# Side-chain requirements of a minibinder for a UspA domain

An exposed β-strand poses a particular chemical problem. Its backbone offers hydrogen bonds that water already satisfies, so a binder must replace that water while also accommodating the surrounding side chains. On the target considered here, a UspA domain-containing protein from Burkholderiaceae, the C-terminal strand lies among hydrophobic patches and charges of both signs.

Target sequence: MLKLLVPVGQSQRSLQAVRHAAFLYHERCASEVVLVNVQPPLESTRLEAFHSLAKLRQIEHDFSEGELAQAIGILKDADVKYSVAMKVGPIADAIAACATENGCDEIVVVAPRRDPVHALTHCFHRSILDRLVRIASVPVTAVR

Starting minibinder, 63 residues: MEVYVIFKFPDRERVTIYDARKASLSEIRRYAWEMASQLRKKRWPYMYVIVKNGRIIEVERYR

Predicted starting complex, target first:
């Protein structure tokens, strides 16, 4: 059975990946889900000098926290074994590191709504997906 | 250098992306078979497709 890593807080569609992870858990394909939330670092001194940038980063942080709470709710309601990891840094690197640190077997992210049978798979945040595939020690799964 | 394992379910689909430098084709096929085995035990319908170099090299279906 697989230990799954599911990044959340990157877009509203991340909850589709969380629901897929809950499905795999109940079908006994997965044994545990790790939710990871990645935030860019806040430089408090520099952000004070650029007040509008600090405001924008706070809005992103609040959105990310709301999505994380919804993801936790989905897993709790489905009685899924889970844990939460909070990371700061470059998104793909933090996700890959989190997968290694937690002994995960697969990274599960959300894909665009196109049919993935095409040779060209169109995924949400394509540059992040491409980097994850290159640097992660585990396979990357895109869900729609 | 990429191999794709695509699972289609009645209500969703997923694509797992492997770097062929990190995983052999036989390891990738075993992954697909192990997941399919669990889904068959639960009687959950699926189709999976393995794509290598833009070509479909395996198709499996359970209804």
């Amino acid at each position: 059975m697989l230990k799954l890593l599911v990044p959340v807080g990157q877009s509203q569609r991340s909850l589709q990946a969380v629901r897929h992870a809950a499905f795999l858990y109940h079908e006994r394909c997965a044994s545990e889900v790790v939710l990871v939330n990645v935030q860019p670092p806040l430089e408090s001194t520099r952000l004070e000098a650029f007040h509008s940038l600090a405001k924008l980063r706070q809005i992103e942080h609040d959105f990310s926290e709301g999505e994380l709470a919804q993801a936790i709710g989905i897993l709790k309601d489905a009685d899924v074994k889970y844990s939460v990891a909070m990371k700061v840094g470059p998104i793909a690197d933090a996700i890959a590191a989190c997968a290694t640190e937690n002994g995960c077997d697969e990274i599960v992210v959300v894909a665009p709504r196109r049919d993935p049978v095409h040779a060209l798979t169109h995924c949400f945040h394509r540059s992040i997906l491409d980097r994850l595939v290159r640097i992660a020690s585990v396979p990357v799964t895109a869900v729609r | 250098m990429e191999v794709y394992v695509i699972f289609k379910f009645p209500d969703r689909e997923r694509v797992t992306i492997y770097d062929a430098r990190k995983a052999s084709l036989s390891e990738i096929r075993r992954y697909a078979w192990e997941m399919a085995s669990q889904l068959r035990k639960k009687r959950w319908p699926y189709m999976y497709v393995i794509v290598k170099n833009g070509r479909i090299i395996e198709v499996e279906r359970y209804r």

All structures and outcomes are computed rather than measured, with binding judged by how a structure prediction model scores each interface.

In the starting complex, the binder's second strand pairs with target residues Val140 to Arg144, and its helix reaches toward target Phe23, Cys29 and Glu106. Each mutant is built from and compared with the working design, meaning the best design so far.

## The paired strand and adjacent helix

The replacements E13D and V15Q together are predicted to weaken binding greatly. Binder Glu13 and Val15 form backbone hydrogen bonds with target Arg144 and Ala142, respectively, and Glu13 adds a salt bridge to Arg144. Both new residues favor strands less than those they replace, which may disturb the pairing, but the mutant cannot be placed reliably on the target. The starting design stands.

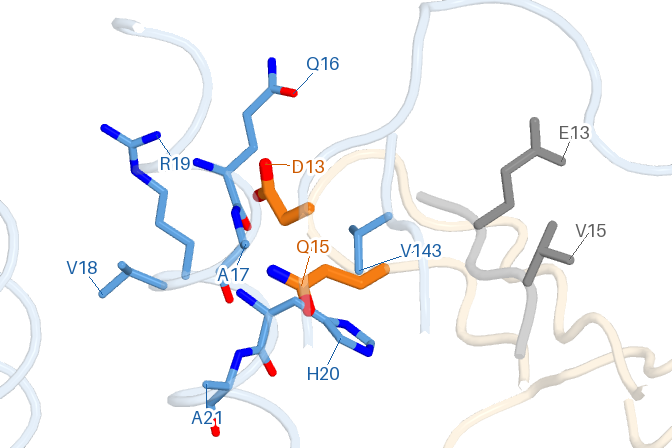
V15Q and E13D, overlaid on the earlier pose near target Gln16 to Ala21 and Val143, with old side chains gray, new ones orange and target residues blue. Dashes in these pictures mark polar contacts in a single prediction; only those that persist from model to model count as bonds in the text.

Q38D is far inferior by the score and is discarded. Gln38, in the binder's helix, rests against target Cys29, whereas the mutant has no dependable docking arrangement. Aspartate is shorter, charged and a poorer helix former, any of which could be responsible.

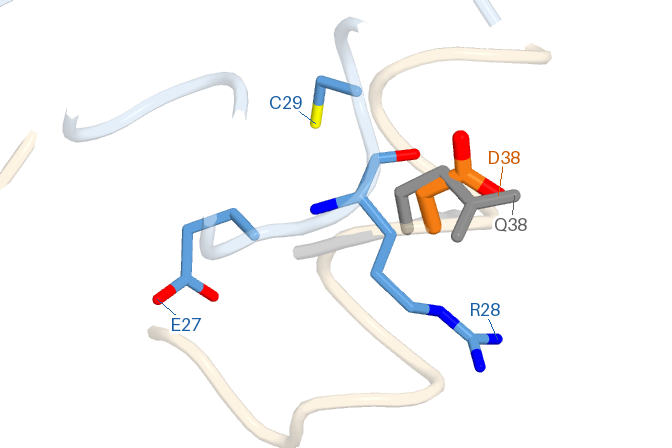
Q38D beside target Glu27, Arg28 and Cys29.

Combining R14E with Y31L is expected to reduce affinity sharply, and neither is kept. Binder Arg14 hydrogen-bonds to target His20 and Thr141 and forms a salt bridge with Glu106, which also accepts a hydrogen bond from binder Tyr31. No trustworthy complex emerges for the mutant, plausibly because Glu106 loses both partners and faces another carboxylate.

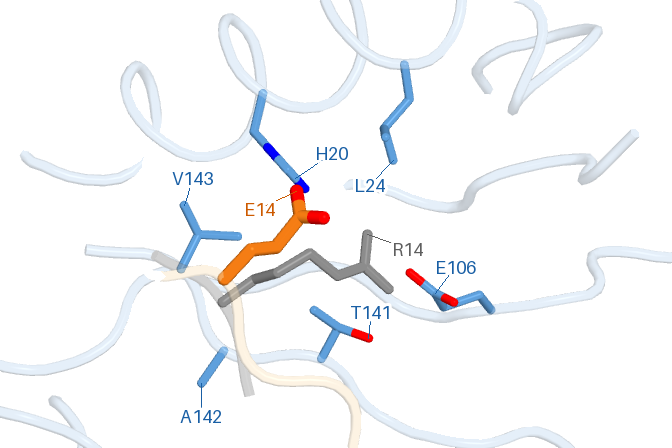
R14E, overlaid on the earlier pose, among target His20, Glu106 and Thr141.

## The hydrophobic flank

I6L leaves predicted binding essentially unchanged and is not adopted. Ile6, in the binder's first strand, only grazes target Val117, and leucine finds no consistent partner. Elsewhere, binder Arg14 gains contact with target Val143 while binder Ile17 loses target Leu129. Position 6 appears peripheral.

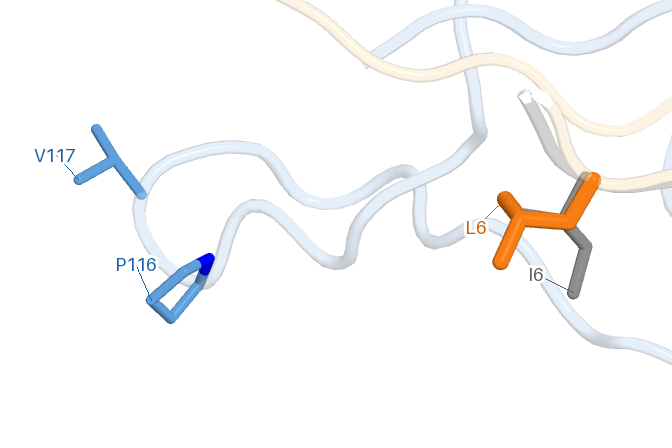
I6L near target Pro116 and Val117.

Y18F is predicted to strengthen binding greatly and enters the working design. Both rings lie against target Pro139, so the hydroxyl is the only chemical difference. Removing it may lower the cost of shedding water beside the nonpolar proline ring. Other contacts also shift: binder Arg12 gains a hydrogen bond to target His20, binder Tyr31 settles against target Glu106, and binder Arg14 trades its hydrogen bond to target Thr141 for contact with Val143.

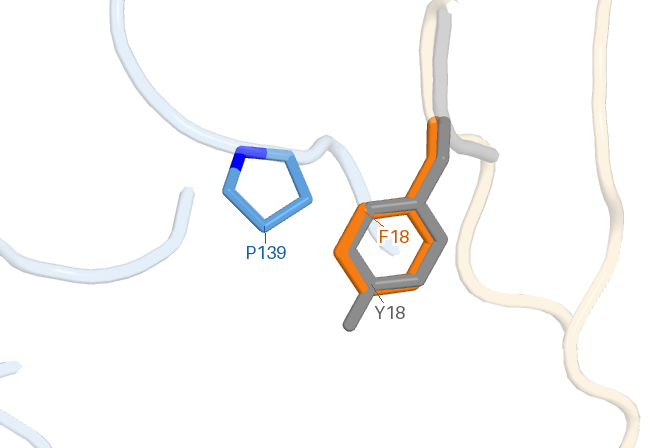
Y18F against target Pro139.

With D19R, the score is about level, so binder Asp19 stays. Arginine turns a marginal contact with target Val133 into fuller packing, but binder Lys22 loses its hydrogen bond to the backbone of target Arg134. The two effects may cancel.

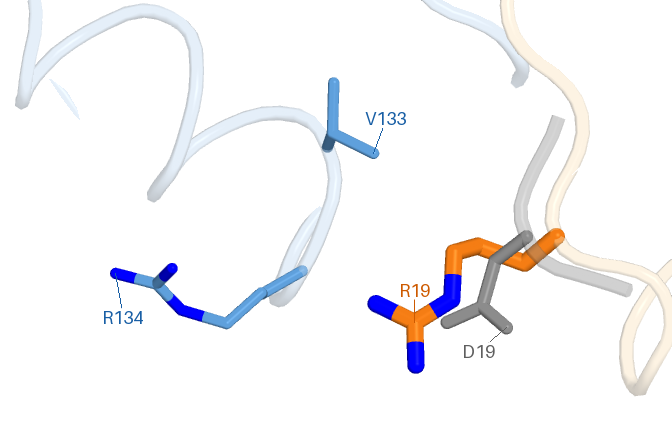
D19R beside target Val133 and Arg134.

## The ends of the strand pair

The mutant carrying E13A and K22T is much inferior by the score, and is set aside without a reliable bound structure. Alanine cannot reproduce the side-chain contacts of binder Glu13 with target Arg144. Threonine is probably too short to stand in for Lys22, which reaches from a binder loop to the backbone of target Val133, Arg134 and Ala136. This mutant alone cannot separate the two effects.

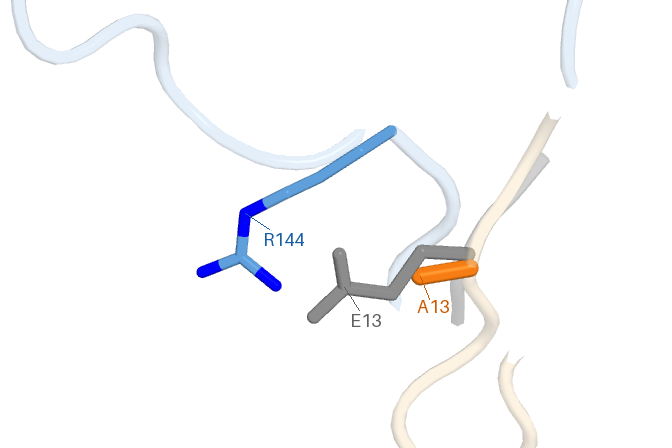
E13A, overlaid on the earlier pose, near target Arg144.

E2M with E13Q has little effect on expected affinity, and the working design is unchanged. Binder Met2 meets target Val133 more fully than Glu2 does. Binder Gln13 keeps the backbone hydrogen bond to target Arg144 but loses the packing and salt bridge. Unless methionine compensates, that salt bridge is dispensable, which casts some suspicion on K22T in the preceding mutant.

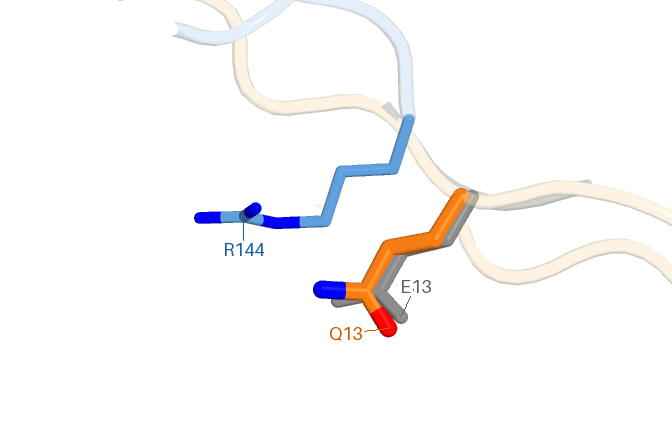
E13Q opposite target Arg144.

Introducing E13P and V15L is predicted to weaken binding severely, so both are dropped. The original residues pair with the backbone of target Arg144 and Ala142, while the mutant's placement is uncertain. Proline lacks an amide hydrogen and distorts strands, making it a likely cause, although the bulkier leucine may contribute.

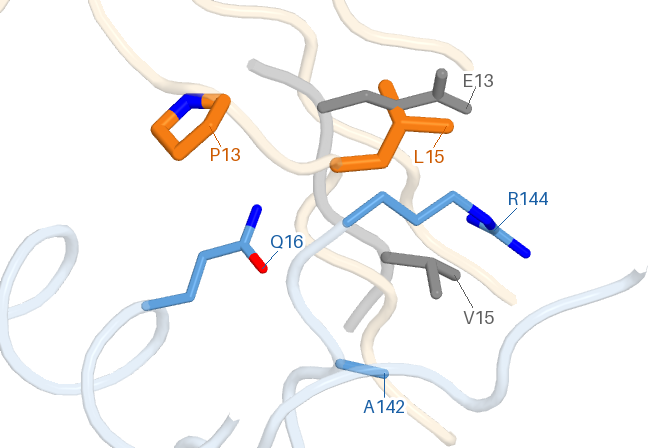
V15L and E13P, overlaid on the earlier pose, near target Gln16, Ala142 and Arg144.

## The rim and the helical face

E2L together with W44Y is expected to enhance affinity, and both are carried forward. Binder Leu2 only brushes target Val133, as the glutamate does, and Tyr44, in a binder loop, preserves the tryptophan's contact with target Phe23. Binder Arg12 loses its hydrogen bond to target His20. These contacts do not explain the gain.

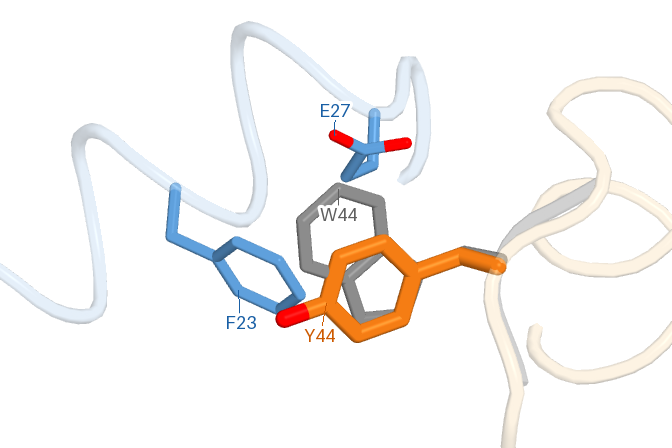
W44Y beside target Phe23 and Glu27.

The pair L2H and Y4I is inferior by the score and is not retained. Binder His2 packs more closely on target Val133, but Ile4 loses the tyrosine's light contact with target Phe124. Packing against target Cys29, Val143 and Arg144 also lapses, perhaps outweighing a restored hydrogen bond between binder Arg14 and target Thr141.

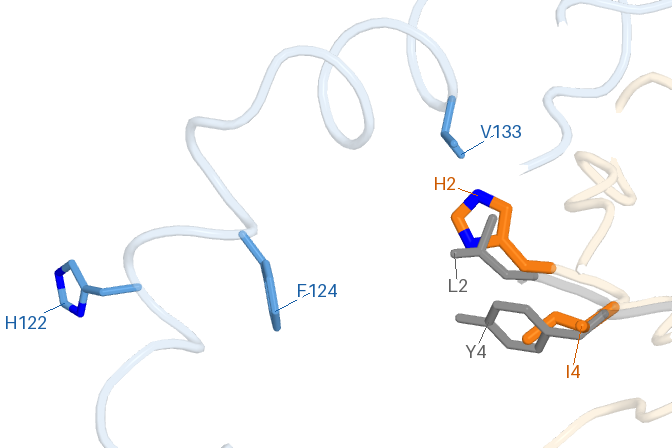
Y4I and L2H near target His122, Phe124 and Val133.

Y31I is predicted to weaken binding, so the tyrosine remains. Binder Tyr31 both touches and hydrogen-bonds to target Glu106, whereas isoleucine makes no lasting target contact. A short aliphatic side chain presumably lacks both the reach and the donor group that suit this carboxylate. Binder Glu13 also comes close to the like-charged target Asp115.

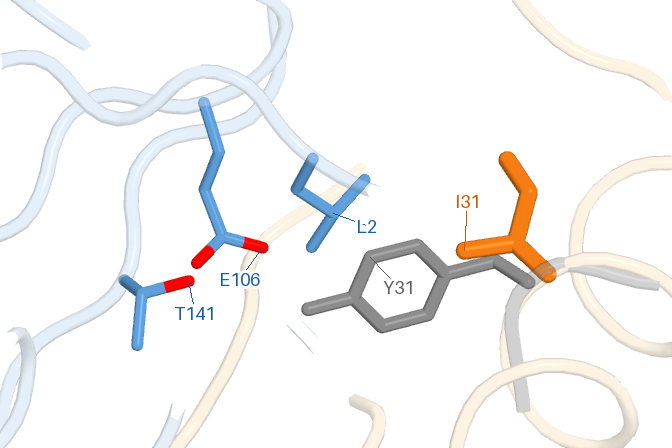
Y31I near target Leu2, Glu106 and Thr141.

R12Q and K42R give a mutant that is superior by the score and becomes the working design. Binder Gln12 exchanges the arginine's packing on target Phe23 for a hydrogen bond to His20. Where binder Lys42 simply touches target Glu27, Arg42 adds a salt bridge to it, a hydrogen bond to the His26 backbone and contact with Arg28. The new polar bonds may outweigh repulsion from Arg28 and the lost contact between binder Met35 and target Cys29, though neither replacement can be credited alone.

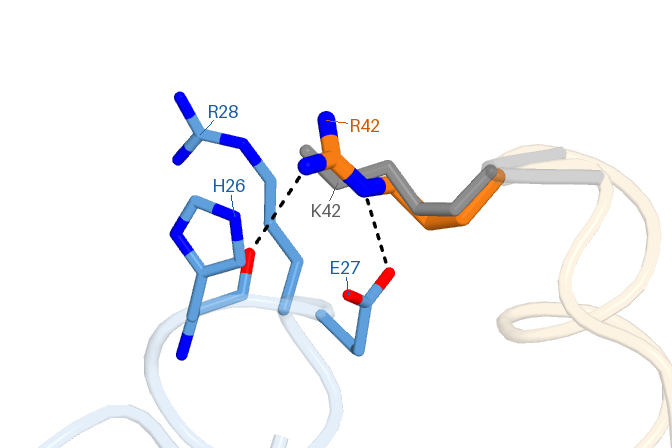
K42R beside target His26, Glu27 and Arg28.

## The two sides of the shared sheet

R14E combined with F18Y is expected to reduce affinity greatly, and neither is adopted. Binder Glu14 still hydrogen-bonds to target His20, but loses the hydrogen bond to Thr141 and the contact with Val143, and meets Glu106 with a like charge instead of a salt bridge. Binder Tyr18 still lies on target Pro139. Because F18Y reverses a large earlier gain, the decline cannot be assigned to charge reversal alone.

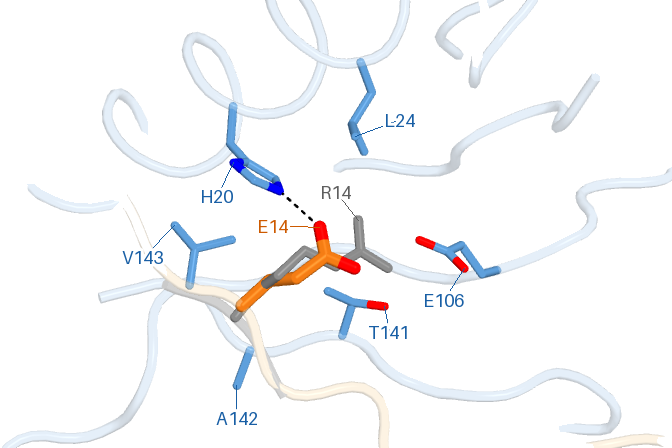
R14E among target His20, Glu106, Thr141 and Val143.

Y4E makes no appreciable difference to predicted binding, and binder Tyr4 is kept. Its ring lies against target Phe124, while glutamate has no stable partner, suggesting that this aromatic contact contributes little.

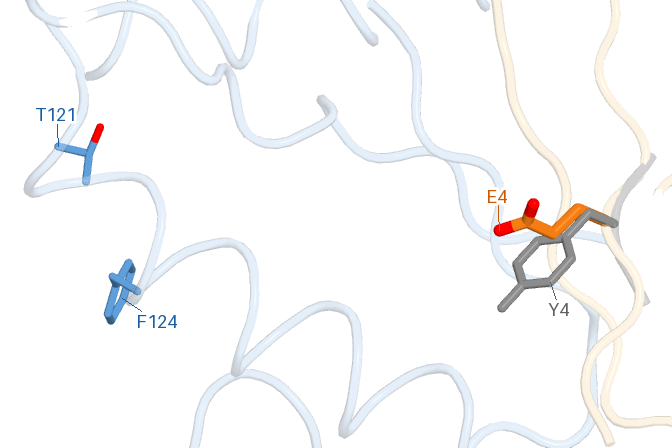
Y4E near target Thr121 and Phe124.

R14Y is far inferior by the score and is rejected. Binder Tyr14 still touches target His20 and Thr141, but loses the arginine's hydrogen bonds to both, its contact with Val143 and its salt bridge to Glu106. Hydrogen bonds from binder Gln12 to target His20 and from the binder Glu13 backbone to target Arg144 also disappear. Bulk alone apparently cannot replace a charged group that donates several hydrogen bonds.

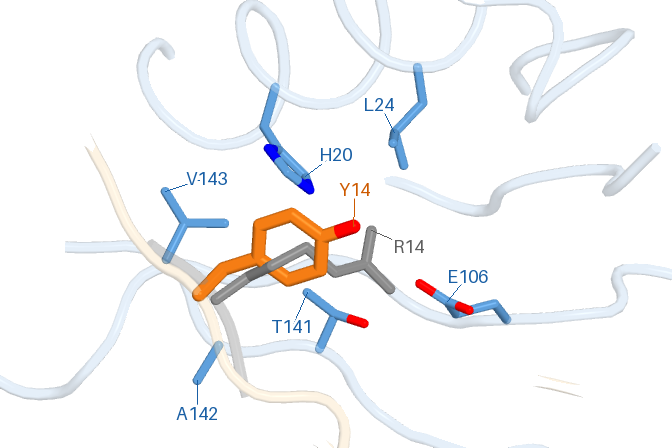
R14Y among target His20, Glu106, Thr141 and Val143.

## The interface as a whole

The best design carries E2L, R12Q, Y18F, K42R and W44Y. It is far superior to the start by the score, and its interface is predicted with confidence.

Its sequence is: MLVYVIFKFPDQERVTIFDARKASLSEIRRYAWEMASQLRKRRYPYMYVIVKNGRIIEVERYR

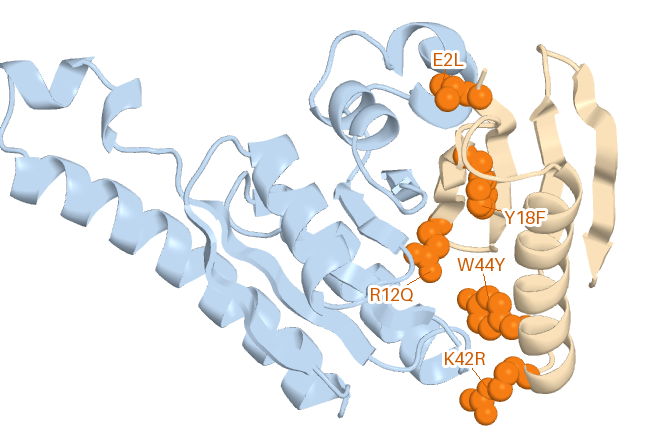
The whole final complex, with the target pale blue, the binder pale orange and side chains that differ from the start as orange spheres.

The predictions favor a binder strand whose positions 13, 15 and 17 pair with the backbone of target Arg144, Ala142 and Val140, with binder Ile17 covering target Phe124, Leu129 and Val133. The clearest side-chain preferences are for arginine at 14 and tyrosine at 31, both engaging target Glu106, for phenylalanine at 18 against target Pro139, and for glutamine over aspartate at 38 beside target Cys29. Paired replacements give less direct support to hydrogen-bonding Gln12, the long donors Lys22 and Arg42, and Tyr44 against target Phe23.

Binder positions 4, 6 and 19 appear more tolerant. The changes to avoid are tyrosine at 14 or 18, an aliphatic residue at 31 and aspartate at 38, and probably also an acid at 14, a short side chain at 22 and strand-disrupting residues at 13 or 15.